Designing a nanobody against a DUF2283 protein

The surface our nanobody covers is a stretch of beta strands and neighbouring loops, where charged, aromatic and aliphatic side chains lie alongside exposed backbone. It belongs to a DUF2283 domain-containing protein from Candidatus Woesearchaeota.

The target sequence is: MMKITYDKDADAAYIYLAEPSRKSKKTKEVKKHIILDFDEEGILIGVEVLYASKHLPKETLVKAEKLVV

The starting nanobody is: QVQLQESGGGLVQPGGSLRLSCAASGFDFRVSVMSWVRQAPGEGREWVSDIGPSGGETFYADSVKGRFTIARDNVKNTLYLLMDSLKSDDTAVYYCARGTMRNLGGGGDNYLHWGQGTQVTVSS

Backbone model:
Amino acid sequence: MMKITYDKDADAAYIYLAEPSRKSKKTKEVKKHIILDFDEEGILIGVEVLYASKHLPKETLVKAEKLVV
Amino acid sequence: QVQLQESGGGLVQPGGSLRLSCAASGFDFRVSVMSWVRQAPGEGREWVSDIGPSGGETFYADSVKGRFTIARDNVKNTLYLLMDSLKSDDTAVYYCARGTMRNLGGGGDNYLHWGQGTQVTVSS
Repeated sequence: MMKITYDKDADAAYIYLAEPSRKSKKTKEVKKHIILDFDEEGILIGVEVLYASKHLPKETLVKAEKLVV
Repeated sequence: QVQLQESGGGLVQPGGSLRLSCAASGFDFRVSVMSWVRQAPGEGREWVSDIGPSGGETFYADSVKGRFTIARDNVKNTLYLLMDSLKSDDTAVYYCARGTMRNLGGGGDNYLHWGQGTQVTVSS
């Protein structure tokens, strides 16, 4: 299941590639403003995109679940 | 170079209070999820609290709810933990850590960056 959340005040998005309840065991910044989360088996479970308005399509951000923070 | 530098730890009596600070540099603090994690002697690391990038969304472990308050100052790039009503079980090294949105609400025990820690000791 894939889900995208977007915090418009911080301009940060998170792409869930696995259930949100699945715990991150390894986190790696692979490029400035792009961070990967992996579970304990090394499976990619999420991607954080900072300054998301500059790095993701606007269509994606419009569809994202909004966070009020 | 990323730096997370905690301060404000010390020796305090049960029922006392402390304010921890964490000065951040080398990354964009105001867009990052930040966390406090503690480690008691002989134990693993225990998640304490998270705060979202804008400071509006906060989460706490059940063991500290109502006693600890996480806060951030995005102008000073500083993370805080206000600790009230301290108990002996709160004795630990407290780490400032940078996480992702997945970490919010205790969603993992690995973080992108870690501080060196500050010792909090609660004893009579």

No measurements lie behind these structures or binding outcomes; all are computed predictions. Residues are numbered sequentially along each chain, not by an antibody scheme.

At the start, the binder's CDR1 meets target L50 and Y51, CDR2 touches target A10, and CDR3 spreads over target Y14, Y16, the stretch from S24 to E29, and the strands bearing D37 and E48. Each mutant is made from the current lead, the best design so far, and compared with it.

We begin with D109H, in CDR3, where the binder's aspartate forms a salt bridge with target K25. Does this hurt binding?

No, it is predicted to help, and D109H is carried forward. The histidine rests against target K23 and hydrogen bonds to the backbone of S24, while binder N110 shifts its hydrogen bonding from target K25 to S24. A closer fit to this loop seems to be worth more than the salt bridge.

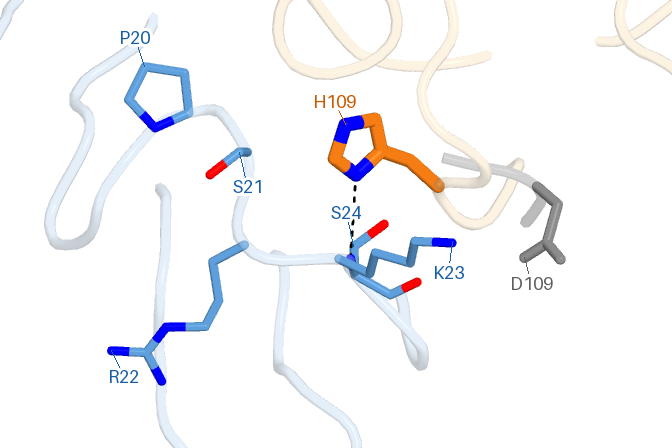
D109H beside target P20 to S24, with the old binder laid onto the new pose, the old side chain gray, the new one orange and target residues blue. Each close-up shows one of several predicted models, with close polar atoms joined by dashes; some don't hold up in repeat predictions, and the text doesn't count them.

R102L replaces a CDR3 arginine that lies against target Y14, Y16 and I45, hydrogen bonding to Y14 and to the backbone of E19, P20, R22 and I45. Is binding worse or better?

Far worse, by prediction, and the current lead stands. The mutant cannot be placed reliably on the target. Leucine's side chain makes no hydrogen bonds, so an anchor has probably been lost.

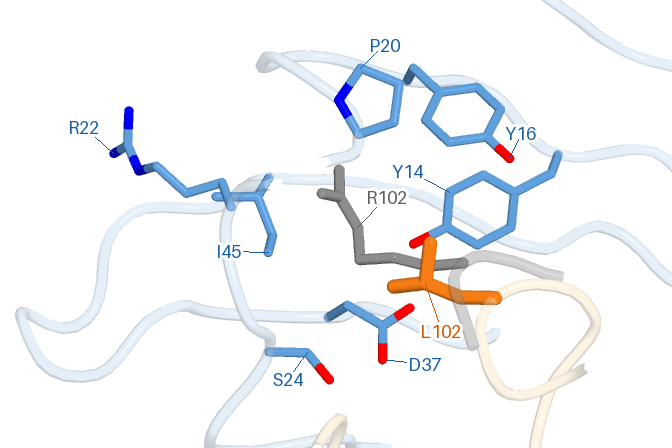
R102L among target Y14, Y16, P20, R22 and I45.

V33Y changes a CDR1 valine that has no lasting contact with the target. Would you call this mutant better, worse or a tie?

Better, in the computed comparison, so V33Y joins D109H. The tyrosine hydrogen bonds to target D7 and leans on A12 and E48, apparently spanning a gap that valine cannot. Binder E57 and F59 also reach target V69, and binder M101 reaches target T5, although binder D28 stops packing against target Y51.

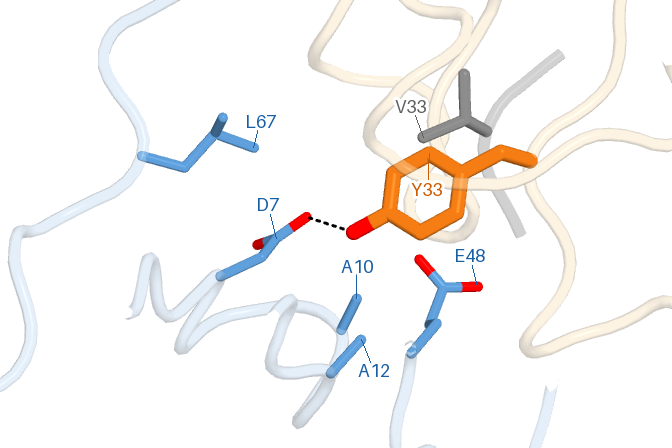
V33Y with target D7, A10, A12, E48 and L67.

R102H puts a histidine where the binder's arginine nestles among target Y14, Y16, P20 and I45 and bonds to nearby backbone. Does it weaken or strengthen binding?

It weakens predicted binding greatly and is dropped. Histidine still touches both target tyrosines and hydrogen bonds to Y14, D37 and the backbone of P20. But the backbone bonds to E19, R22 and I45 are gone, as is binder T100's bond to target D37. The ring is probably too short to stand in for arginine.

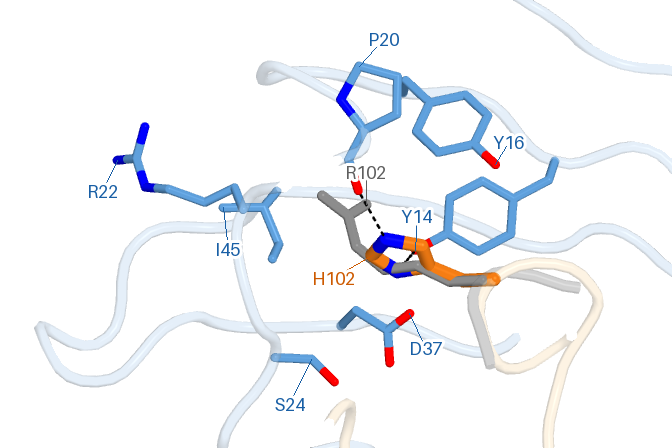
R102H among target Y14, Y16, P20, D37 and I45.

R102P exchanges that same arginine, with its bonds to target Y14 and the backbone, for proline. In which direction, if any, does binding move?

Steeply downward, says the prediction, and arginine stays. No trustworthy bound arrangement emerges. Proline donates no hydrogen bonds, and its rigid ring may also distort CDR3.

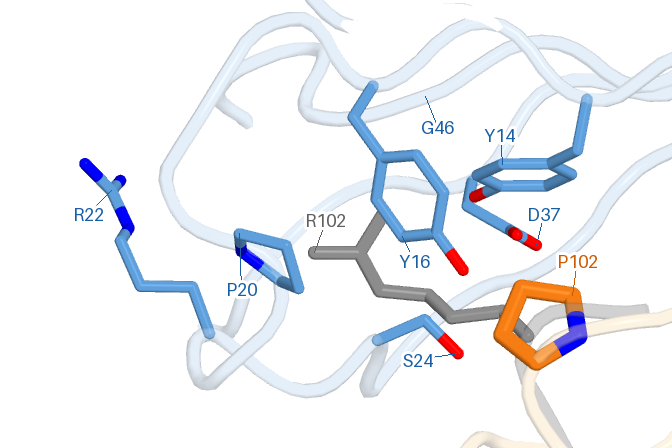
R102P near target Y14, Y16, P20, R22 and G46.

P53D alters a CDR2 proline that sits against target A10. One colleague expects poorer binding and another stronger; whom would you side with?

The prediction sides with the first, by a wide margin, so proline remains. Aspartate still touches A10, and only a bond from binder N110's backbone to target S24 disappears, which hardly explains the drop. A negative charge may be unwelcome so near target D7 and D9.

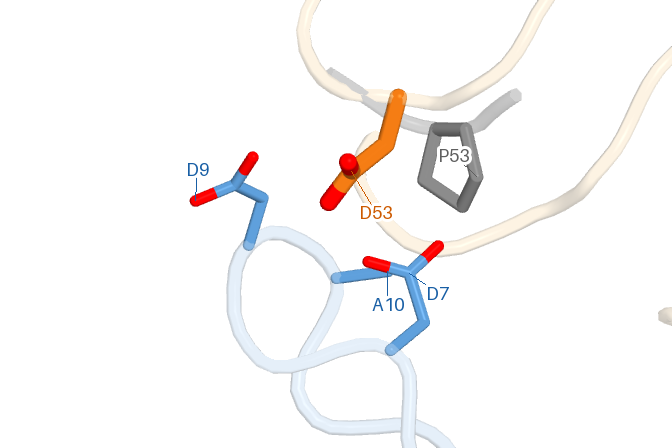
P53D beside target D7, D9 and A10.

N110L replaces a CDR3 asparagine that touches target K25 and uses its backbone to hydrogen bond with S24. Does this hurt binding?

Yes, predicted binding suffers badly, and the substitution is discarded. The modelled complex is too uncertain to read contacts from. Leucine has the same backbone groups, so perhaps asparagine's polar side chain helps hold the loop in the shape that presents them.

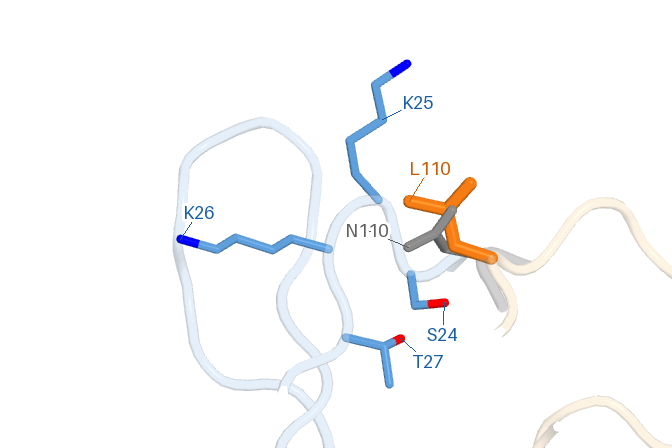
N110L alongside target S24, K25, K26 and T27.

Y33K swaps the CDR1 tyrosine, which bonds to target D7 and contacts A12 and E48, for lysine. Is binding worse or better?

Much worse, as computed, and tyrosine is kept. Despite the acidic neighbours, lysine finds no stable partner, and the binder's contacts with target V69 and T5 that arrived with tyrosine vanish. A complementary charge apparently cannot replace a ring that fills the space.

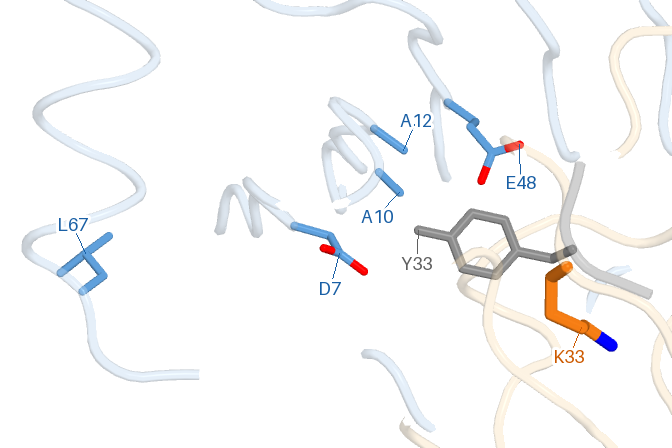
Y33K with target D7, A10, A12, E48 and L67.

T100R changes a CDR3 threonine that fits against target Y14, I35 and E48 and hydrogen bonds to D37. Better, worse or a tie?

Far worse in the prediction, so threonine stays. Arginine does form salt bridges with target D37 and E48. However, binder Y33 comes away from target A12 and E48, and binder R102 loses its bond to the backbone of target E19. The larger side chain probably gains its partners by crowding its neighbours.

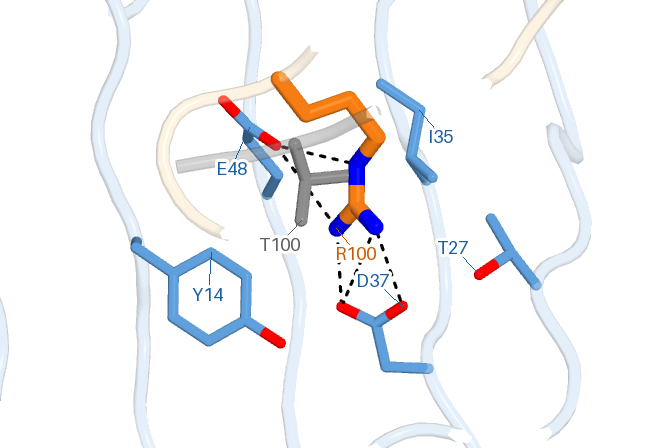
T100R among target Y14, T27, I35, D37 and E48.

R98F replaces an arginine at the base of CDR3 that forms a salt bridge with target E29. Does it weaken or strengthen binding?

It is predicted to weaken binding and is not kept. Phenylalanine makes no persistent contact with the target, and binder L112 loses touch with target I35. The likely cost is a charge pair surrendered with no packing in return.

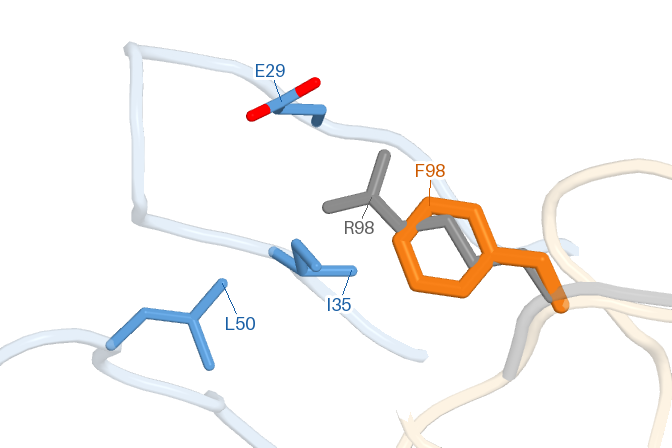
R98F near target E29, I35 and L50.

R102K places lysine where the binder's arginine contacts target Y14, Y16, P20 and I45 and bonds to the backbone. Which way, if either, does binding go?

Downward, as modelled, though the fall is not drastic; the current lead is unchanged. Lysine touches target Y14, S24 and D37 and bonds to the backbone of P20 and R22, but lets go of Y16, E19 and I45. Length and positive charge seem to do part of the job, with the rest needing arginine's flat, hydrogen-bonding guanidinium group.

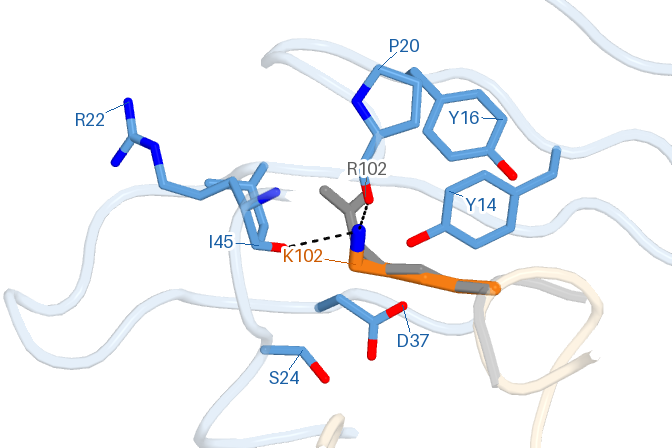
R102K among target Y14, P20, R22, S24 and D37.

R102W sets tryptophan in that arginine's place beside target Y14, Y16, P20 and I45. My colleagues disagree over whether it binds more poorly than the current lead; what is your opinion?

It is predicted to bind far more poorly and is set aside, with no dependable structure for the complex. The bulky indole probably fits badly and cannot reproduce arginine's bonds to the target backbone.

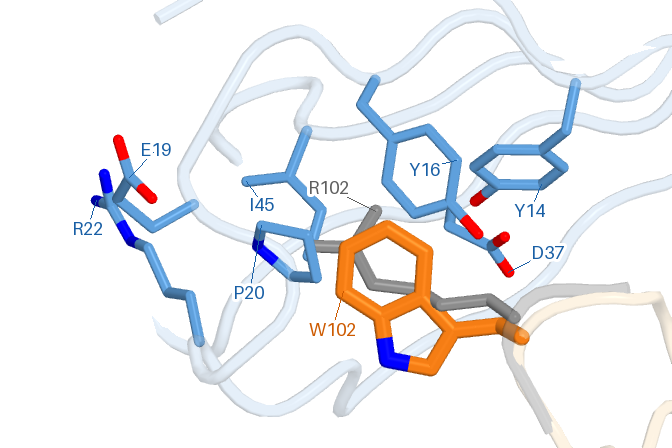
R102W among target Y14, Y16, E19, P20, R22 and I45.

E57K changes a CDR2 glutamate that rests on target L67 and V69 and lies close to D7. Does this hurt binding?

No, computed binding improves, and E57K enters the current lead. Lysine keeps the contacts with target L67 and V69, settles against D7, and forms salt bridges with D7 and D9. Turning repulsion into attraction is the likely gain, outweighing a lost bond between binder N110 and target S24.

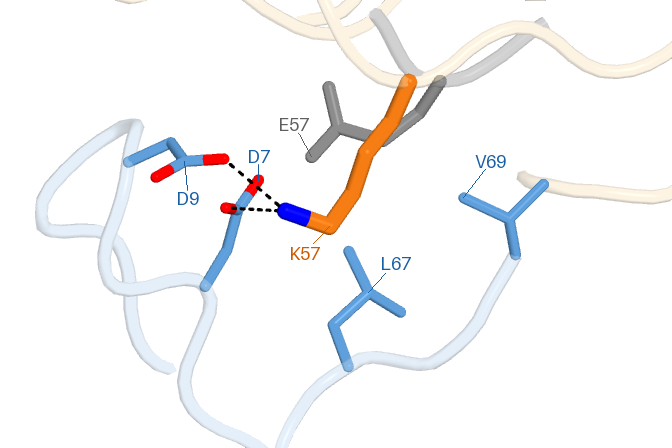
E57K with target D7, D9, L67 and V69.

H109D restores the starting aspartate where the binder's histidine lies against target K23 and S24 and bonds to the S24 backbone. Is binding worse or better in this new setting?

Far worse, by prediction, so histidine stays. Aspartate only grazes target S24 and K25, while binder G107 and N110 lose their backbone bonds to target K23 and S24, respectively. This supports the idea that histidine seats the surrounding stretch of CDR3.

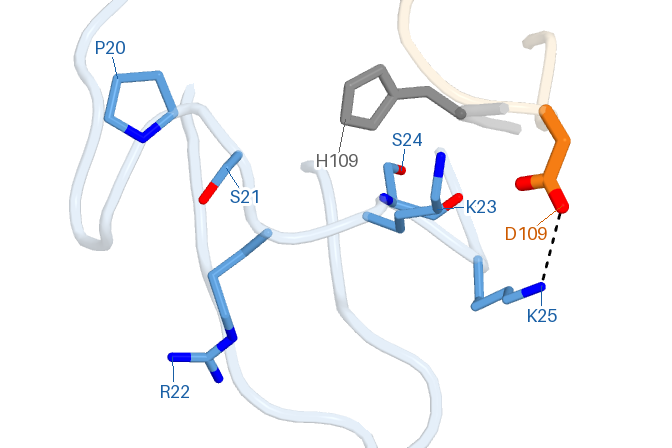
H109D beside target P20 to K25.

Y33I puts isoleucine in place of the CDR1 tyrosine that contacts target D7, A12 and E48. What is your verdict: better, worse or a tie?

Much worse, as modelled, and it is not carried forward. Isoleucine fails to engage the target, binder K57 loses its packing against target D7 and L67, and binder F59 leaves target V69. Hydrophobicity alone seems insufficient without tyrosine's reach and hydroxyl.

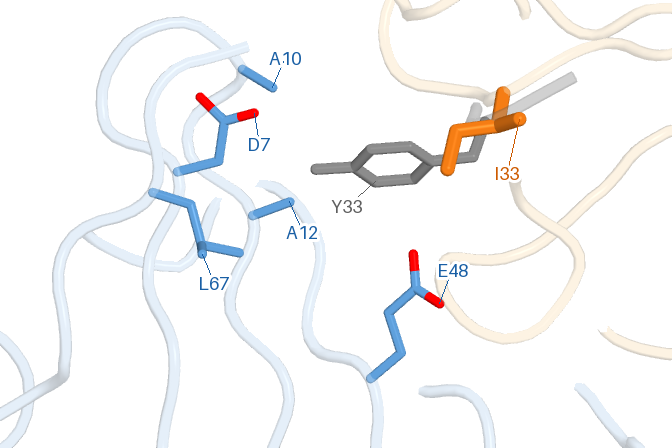
Y33I with target D7, A10, A12, E48 and L67.

R30S replaces a CDR1 arginine that has no lasting contact with the target. Does it weaken or strengthen binding?

Neither; predicted binding is about the same, and the current lead is retained. Serine makes no steady contact either, which suggests that this position contributes little with either side chain.

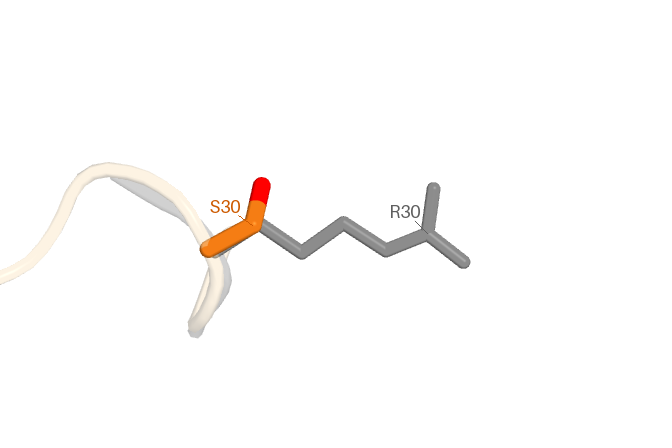
R30S, with no target residue close enough to be drawn.

The best design overall is therefore D109H/V33Y/E57K. Its interface is modelled with confidence, and it is predicted to bind far better than the starting nanobody.

Its sequence is: QVQLQESGGGLVQPGGSLRLSCAASGFDFRVSYMSWVRQAPGEGREWVSDIGPSGGKTFYADSVKGRFTIARDNVKNTLYLLMDSLKSDDTAVYYCARGTMRNLGGGGHNYLHWGQGTQVTVSS

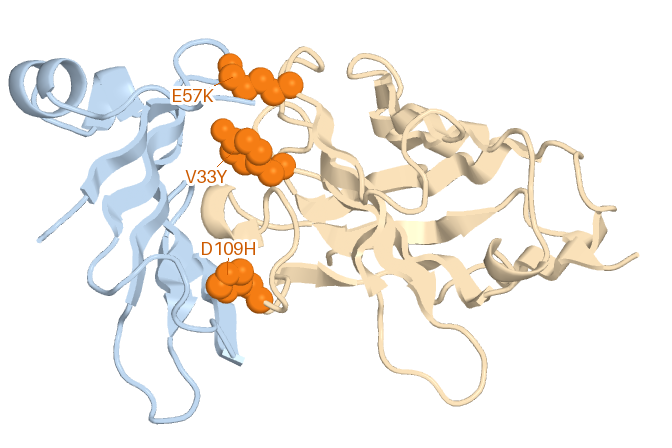
The whole final complex, with the target pale blue, the binder pale orange and the side chains of D109H/V33Y/E57K as orange spheres.

What, then, does this target want from a binder? In CDR3, the predictions favor arginine at 102, lying against target Y14 and Y16 and bonding to the backbone around them. They favor histidine at 109 and asparagine at 110 along target K23 to T27, a compact threonine at 100, and arginine at 98 opposite target E29. Binder M101 and L112 supply further packing, though neither is varied here.

In CDR1 and CDR2, the predictions favor tyrosine at 33, reaching target D7, A12 and E48, proline at 53 against target A10, and lysine at 57 facing target D7 and D9. They argue against acidic side chains at binder 53, 57 and 109, against trading hydrogen bonds or salt bridges for hydrophobic bulk, and against adding positive charge merely because acids are near: it helps at 57, where existing packing survives, but fails at 33 and 100, where packing is lost.